The target is a C2 domain-containing protein from the mustard family, Brassicaceae, and the sequence used here may cover just one domain. Its binding site spans several strands and the loops beside them, mixing hydrophobic side chains with acidic ones.

Target sequence: MRGKKIIITDEDVKLLVTIIGTIGVTNGRPYQYKVEAWTNENEKYETKVVPTEGDPEFDEELQIFQDKNFPAQSLYVDVFKTNSIGTYFVGRGVTLLPTVKGVDFYREVELSGPEETGFLQLSLNLMEFEILGYVST

The starting design is an 87-residue minibinder with an N-terminal loop and two helices: SGIHYGPNRTPEQNAADEAELRELQRQGLQAKQDLAEGFRQAKERAEREGMSPEKLRKIQLEIADAYLEIRMGLFRQFIATIRRMRQ

Structure prediction before any mutation:
Amino acid sequence: MRGKKIIITDEDVKLLVTIIGTIGVTNGRPYQYKVEAWTNENEKYETKVVPTEGDPEFDEELQIFQDKNFPAQSLYVDVFKTNSIGTYFVGRGVTLLPTVKGVDFYREVELSGPEETGFLQLSLNLMEFEILGYVST
Amino acid sequence: SGIHYGPNRTPEQNAADEAELRELQRQGLQAKQDLAEGFRQAKERAEREGMSPEKLRKIQLEIADAYLEIRMGLFRQFIATIRRMRQ
């Protein structure tokens, strides 16, 4: 989370999604893991790649823009893993956006995929609060 | 509901860690409320003293930076607690 700035105007709403890690996704082999997250299919956000033999620990905040006039109801997440052979879809999770603003809510979101059930650990904070921010450079 | 605890955890340890998560959440809400109050007080002071828009913005940015630092610290503690609950 170090070094990131929130860019807020008076009318902005951001869904702050902290991607923490996974539970029960690893099979013990080395992969490079990535999470894509969105509330609008046309505006997807992604984490950095995390190489590990265990369940990945992302500890990364995504700042997903929310249209004040057309608020989303659900957050979608996709987990991918990559090795030297290819990139594999691990699973998709869905969770509702919080209705209470400005509070962090921890969730363990079940992933649905072709082979195994696991969970994505995340936190949600629907922030409508005014903060004068910076473009991170 | 839905928290996956580690196999060697006692109910007392789980209750203590859940209480810590709730306290961290309360502190986060308080920090956000303090930010809002800080912004309001800065705007009132700016009106009372005829403060330039540039000076007000600088003050508000300092308040926002302090809030972000507090939030980052709380988040680190939150993650550490979640990971401890899995041990």
């Amino acid at each position: 989370m170090r070094g990131k700035k929130i860019i807020i105007t008076d009318e902005d709403v951001k869904l702050l999604v902290t991607i923490i890690g996974t539970i029960g996704v690893t099979n013990g082999r080395p992969y490079q893991y990535k999470v894509e997250a969105w509330t609008n299919e046309n505006e997807k956000y992604e984490t950095k790649v995390v190489p590990t033999e265990g369940d990945p620990e992302f500890d990364e905040e995504l700042q997903i823009f929310q249209d004040k006039n057309f608020p989303a109801q659900s957050l979608y997440v996709d987990v991918f893993k990559t090795n030297s052979i290819g990139t594999y879809f691990v699973g998709r999770g869905v969770t509702l956006l919080p209705t209470v603003k400005g509070v962090d809510f921890y969730r363990e979101v079940e992933l649905s995929g072709p082979e195994e059930t696991g969970f994505l650990q995340l936190s949600l904070n629907l922030m409508e609060f005014e903060i004068l921010g910076y473009v991170s450079t | 509901s839905g928290i996956h605890y580690g196999p060697n955890r006692t109910p007392e340890q789980n209750a203590a860690d859940e209480a810590e998560l709730r306290e961290l959440q309360r502190q986060g809400l308080q920090a956000k409320q303090d930010l809002a109050e800080g912004f309001r007080q800065a705007k009132e002071r700016a009106e009372r003293e005829g403060m330039s828009p540039e000076k007000l913005r600088k003050i508000q940015l300092e308040i926002a930076d302090a809030y972000l630092e507090i939030r980052m610290g709380l988040f680190r503690q939150f993650i550490a607690t979640i990971r401890r609950m899995r041990q």

Every structure here is a prediction, and every statement about binding is drawn from those predictions, with nothing measured. Each variant is compared with the parent sequence, meaning the best design so far, and a mutation is carried forward only if computed binding goes up.

## Variant 1: M72Q

M72Q puts a polar glutamine in binder helix 2, replacing a methionine that makes no consistent contact with the target. Computed binding holds level, so the parent sequence stays. Glutamine finds no lasting partner either, which suggests that this position contributes little to the interface.

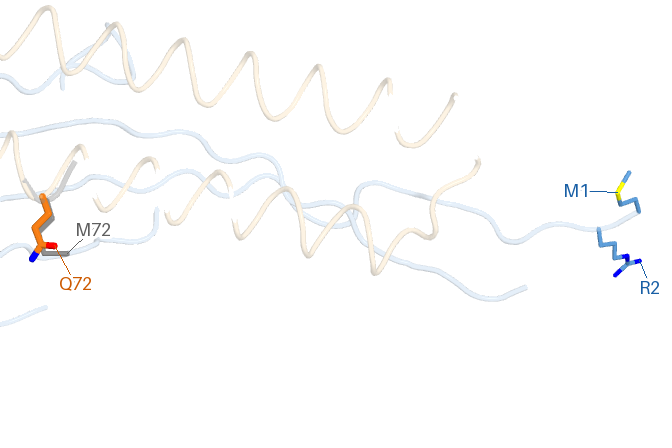
M72Q with target M1 and R2, showing the old side chain in gray, the new one in orange and target residues in blue. Throughout, dashed lines are the polar contacts of just the one model drawn; a bond that most other predictions lack is treated as absent in the text.

## Variant 2: R86L

Near the end of helix 2, binder R86 rests against target I23. With leucine in its place, computed binding goes down, and the binder has no reliable placement on the target. Leucine is a natural partner for isoleucine, so the loss hints that arginine's reach or charge matters here.

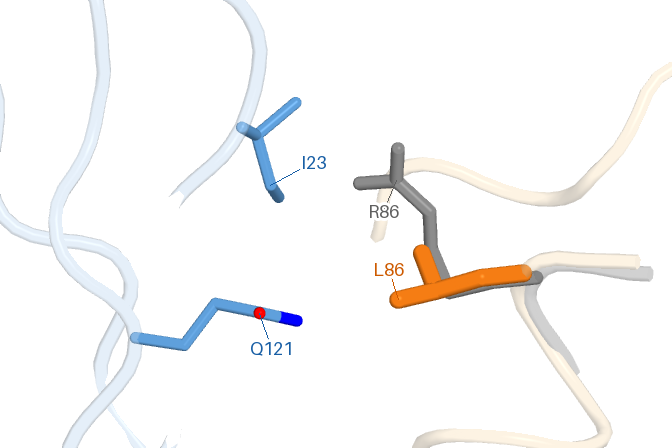
R86L with target I23 and Q121.

## Variant 3: F78W

F78W enlarges a helix 2 aromatic side chain that lies against target Y106. Computed binding drops. No convincing complex emerges, perhaps because tryptophan's double ring is too bulky for the space that phenylalanine fills.

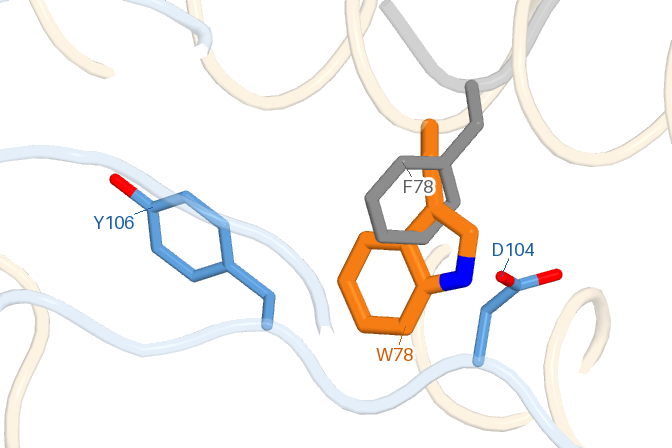
F78W beside target D104 and Y106.

## Variant 4: F39N

In helix 1, binder F39 touches target I131, and F39N trades its ring for a small amide. The mutation leaves computed binding about where it was and is not kept. Asparagine only grazes target E130, so the ring's contact appears dispensable in this parent sequence.

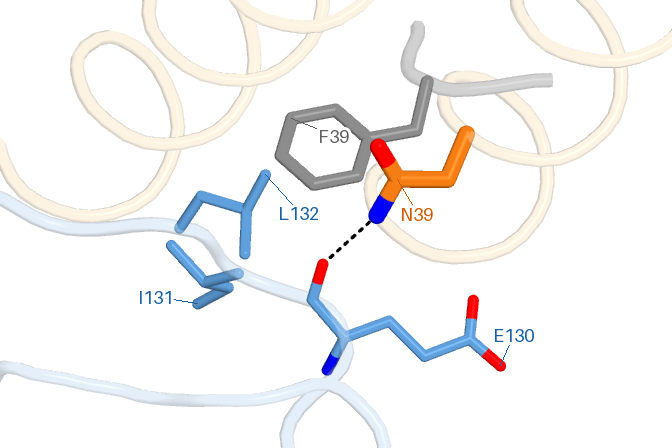
F39N with target E130, I131 and L132.

## Variant 5: A36L

A36L adds hydrophobic bulk at a helix 1 position with no regular target partner. There is no real change in computed binding, and alanine stays. Leucine also fails to engage the target. Elsewhere, binder F75 gains contacts with target I20 and S123, while binder K43 loses its salt bridge to target E130.

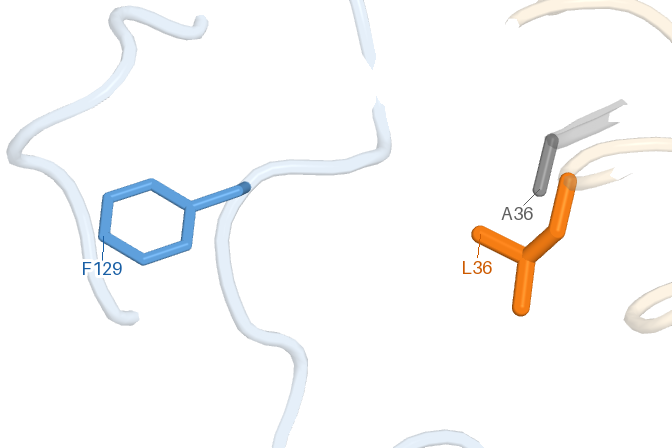
A36L with target F129.

## Variant 6: R83F

Binder R83, in helix 2, lies against target E57 and forms salt bridges with both E57 and D59. Substituting phenylalanine sends computed binding down. The binder's position becomes uncertain, probably because a neutral ring cannot supply the positive charge that complements these acids.

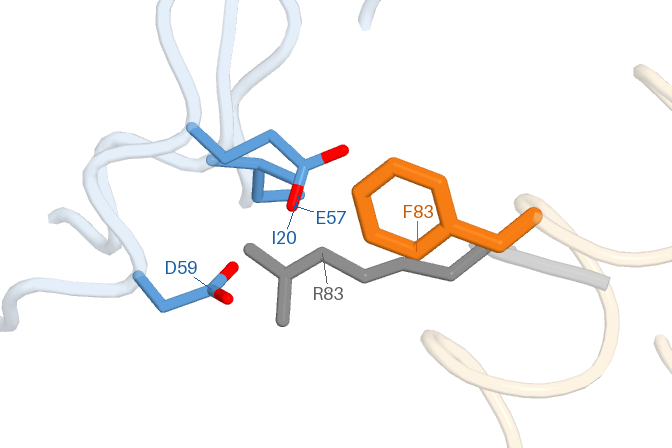
R83F near target I20, E57 and D59.

## Variant 7: I3K

I3K adds a positive charge to the binder's N-terminal loop, where isoleucine just brushes target E108. Computed binding is essentially unchanged, so the mutation is left behind. Lysine makes only glancing contact with target I23, and the backbone of binder H4 loses its hydrogen bond to target E108. Neither side chain at position 3 seems to contribute much.

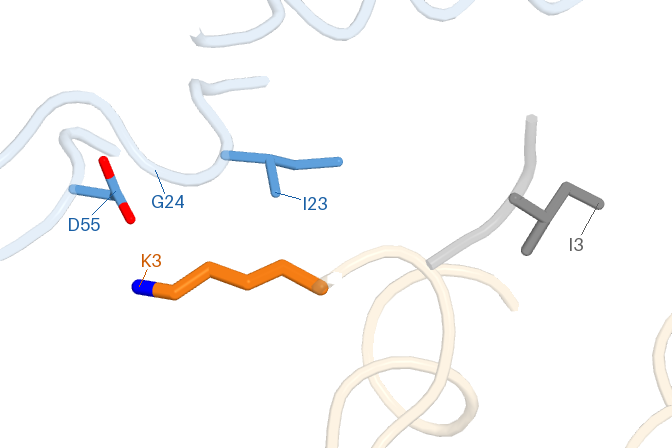
I3K with target I23, G24 and D55, the old binder overlaid on the new pose.

## Variant 8: R57V

In helix 2, binder R57 leans on target L132, and R57V shortens it to a branched hydrophobic side chain. Computed binding falls, and no dependable bound arrangement is predicted. Lost reach, lost charge or valine's poorer fit to a helix could each be responsible.

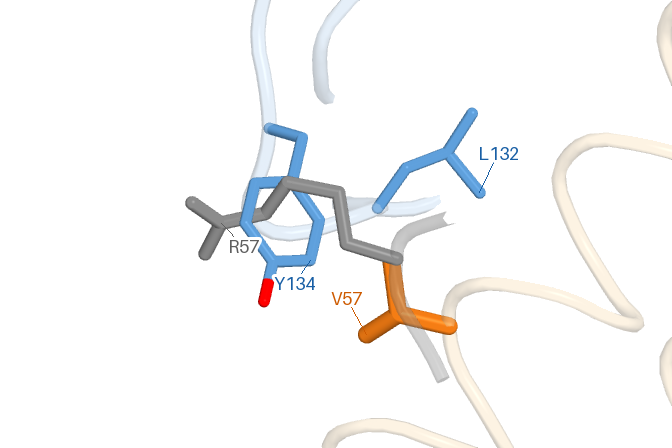
R57V with target L132 and Y134.

## Variant 9: R71F

From the middle of helix 2, binder R71 forms salt bridges with target E61 and D104. Changing it to phenylalanine lowers computed binding. The complex is no longer well defined, plausibly because the target's carboxylates are left facing a nonpolar ring without their counter-charge.

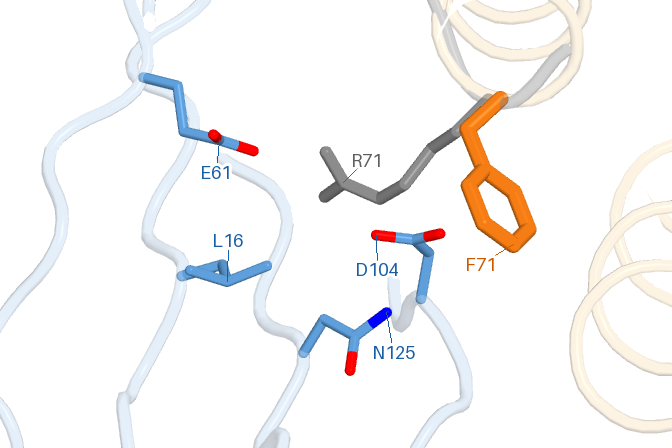
R71F overlaid on the parent sequence's pose, with target L16, E61, D104 and N125.

## Variant 10: R71K

R71K places lysine at the same position, opposite target E61 and D104. Computed binding goes down here too, again without a trustworthy pose. Positive charge alone therefore seems insufficient. Arginine's longer side chain and broad guanidinium group may span the two acids in a way that lysine's single amine cannot.

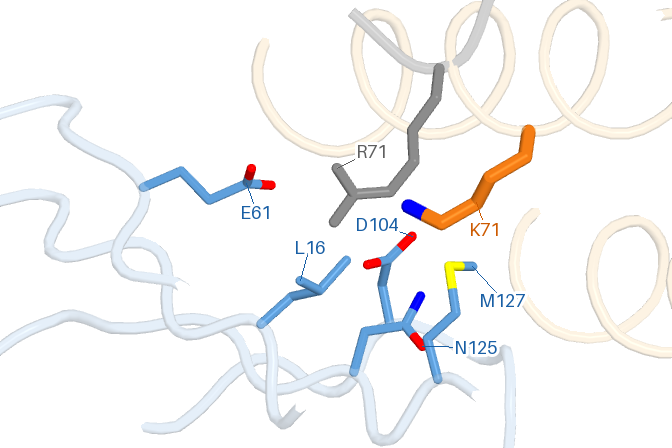
R71K among target L16, E61, D104, N125 and M127.

## Variant 11: L35Y

Binder L35, in helix 1, sits against target F129, and L35Y makes it aromatic. Computed binding stays about the same, and the parent sequence keeps leucine. The binder shifts, but tyrosine still meets target F129, suggesting that its ring offers a comparable nonpolar surface.

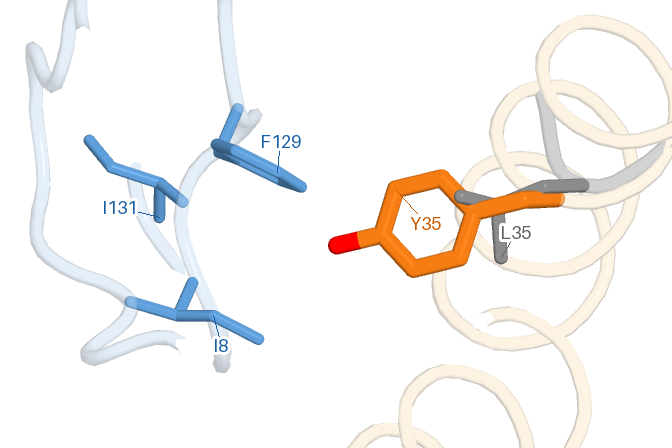
L35Y with target I8, F129 and I131.

## Variant 12: Q25V

Q25V replaces a helix 1 glutamine that touches target V103 and hydrogen-bonds to the backbone of target D104. Computed binding hardly moves, so valine is not adopted. It makes no persistent contact with the target. Binder K43 and Y67 also lose target E130 and M127, respectively, while binder F75 gains target S123. The contacts do not explain why these losses cost so little.

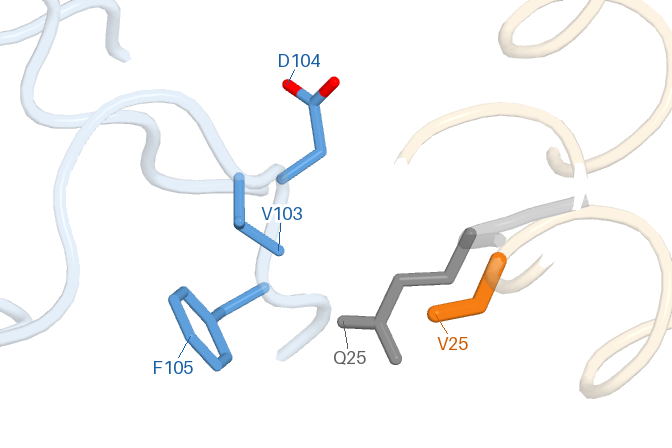
Q25V with target V103, D104 and F105.

## Variant 13: K43A

K43A trims the helix 1 lysine that forms a salt bridge with target E130. The result is a near tie in computed binding, and the parent sequence stands. In a shifted pose, alanine touches target I6 and L132. Binder A46 and R71 reach target Y134 and N125, respectively, and binder Q60 hydrogen-bonds to the target L132 backbone, while binder L68 leaves target I6. Either the salt bridge is worth little or the new contacts offset its loss.

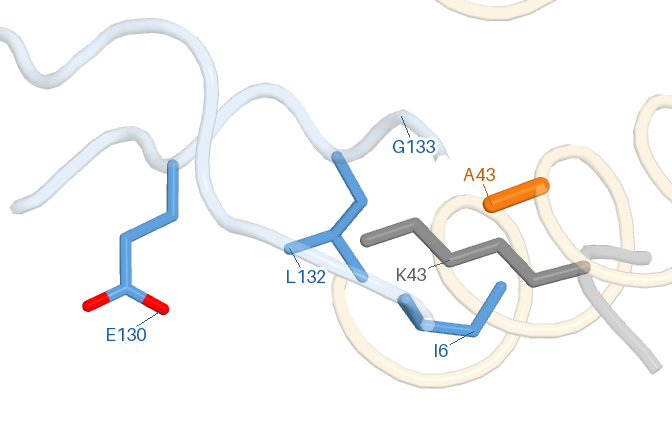
K43A with target I6, E130, L132 and G133.

## Variant 14: A64M

Binder A64, in helix 2, scarcely reaches target I131, and A64M gives it a long, flexible side chain. Computed binding remains much the same, so the mutation is set aside. Methionine contacts target I8 and F129 as the binder moves. Binder F75 gains target S123, and binder Q25 slips off target V103. The added packing may be offset by the cost of holding a flexible chain still.

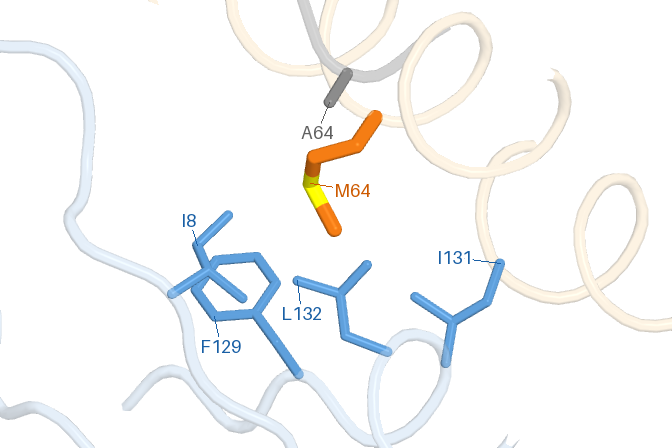
A64M among target I8, F129, I131 and L132.

## Variant 15: R83V

R83V puts a small hydrophobic residue in place of the helix 2 arginine that pairs with target E57 and D59. Computed binding declines, and the binder cannot be placed with confidence. Since phenylalanine and valine both fail despite their different sizes, the missing charge is the likeliest shared cause.

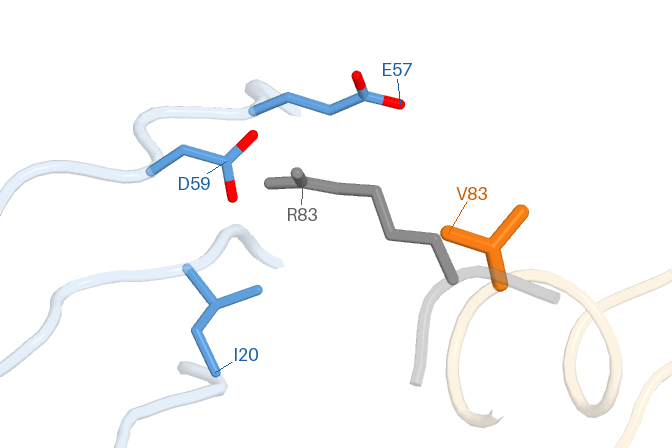
R83V near target I20, E57 and D59.

## Variant 16: H4E

In the N-terminal loop, binder H4 lies against target F119 and hydrogen-bonds to target E108 through both backbone and side chain. With glutamate here, computed binding goes down. No clear binding mode remains. Glutamate lacks histidine's ring and side-chain hydrogen-bond donor, and its negative charge probably repels target E108.

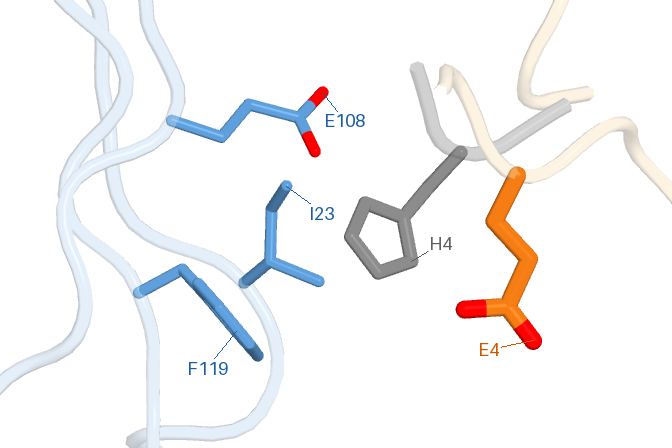
H4E with target I23, E108 and F119.

## Variant 17: L35R

L35R brings a positive charge to the helix 1 position that contacts target F129. Computed binding decreases, and the predicted pose is unreliable. Given that leucine and tyrosine both serve here, the position seems to accept different shapes as long as they are largely nonpolar.

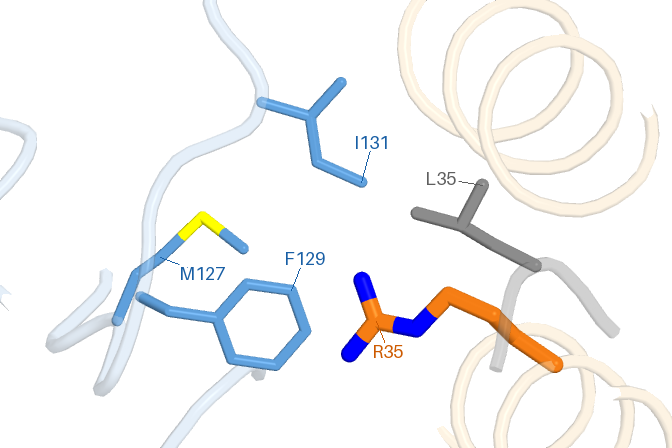
L35R with target M127, F129 and I131.

## Variant 18: A64V

A64V puts a compact, branched side chain on helix 2, where alanine only skims target I131. Computed binding goes up, and this variant becomes the parent sequence.

Valine settles against target F129 and the binder repositions. Binder K32 gains a hydrogen bond to the target K101 backbone, binder F75 reaches target I20 and S123, and binder K43 gives up its salt bridge to target E130. Methionine also reaches F129 without benefit, so valine's advantage may lie in filling the space with a shorter, more rigid shape.

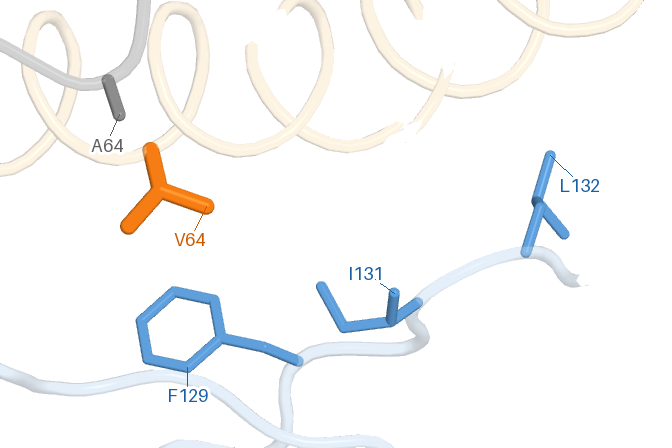
A64V with target F129, I131 and L132.

## Variant 19: K32Y

In the parent sequence carrying V64, binder K32 on helix 1 touches target G102 and hydrogen-bonds to the backbone of target K101. When tyrosine replaces it, computed binding goes up sharply, and the mutation is kept.

Tyrosine lies against target K101, G102 and F129 and hydrogen-bonds to the target E128 backbone. Its ring and hydroxyl probably help by engaging two target loops at once. Binder L29 and L61 gain contacts with target V103 and I131, respectively, and binder R57 forms a salt bridge with target D10. Binder F75 loses target I20, while binder R83 releases target E57 but keeps D59.

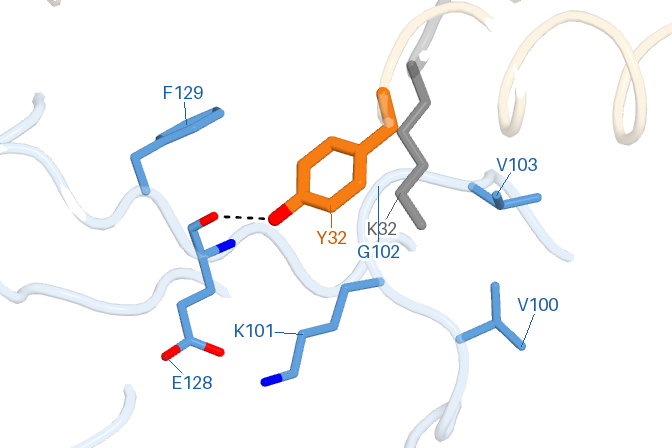
K32Y with target V100, K101, G102, V103, E128 and F129.

## What the target wants from a binder

The best design carries A64V and K32Y, and its computed binding is far above that of the start: SGIHYGPNRTPEQNAADEAELRELQRQGLQAYQDLAEGFRQAKERAEREGMSPEKLRKIQLEIVDAYLEIRMGLFRQFIATIRRMRQ

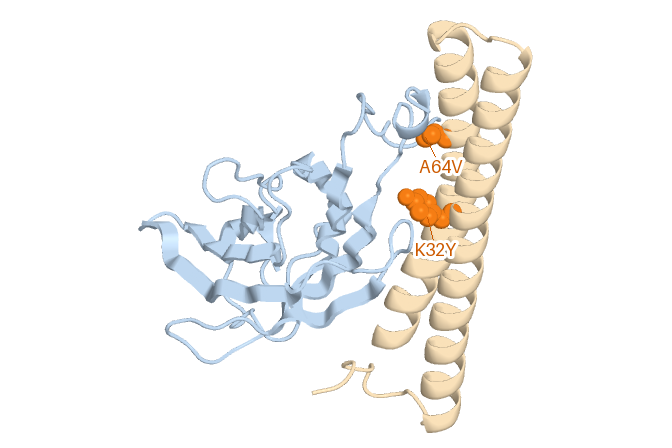
The final complex, with the target pale blue, the binder pale orange and the side chains from A64V and K32Y as orange spheres.

The predictions favor nonpolar packing around target F129: tyrosine at binder position 32, where it also hydrogen-bonds to the target backbone, a compact valine at 64, and leucine at 35, where tyrosine is tolerated in the starting design and arginine is not. The benefit of Y32 is known only alongside V64.

Along helix 2, they favor arginine at binder positions 71 and 83, facing target E61 and D104 in one case and D59 in the other. Arginine is also preferred at 57 and 86, which meet target D10 and I23 in the final complex. Binder F78 suits target Y106, and binder H4 suits target E108 and F119.

The changes to avoid, by these predictions, are hydrophobic replacements for those arginines, lysine at 71, tryptophan at 78 and an acid at 4. Binder positions 3, 25, 36, 39, 43 and 72 look more permissive, though each is sampled with only one substitution.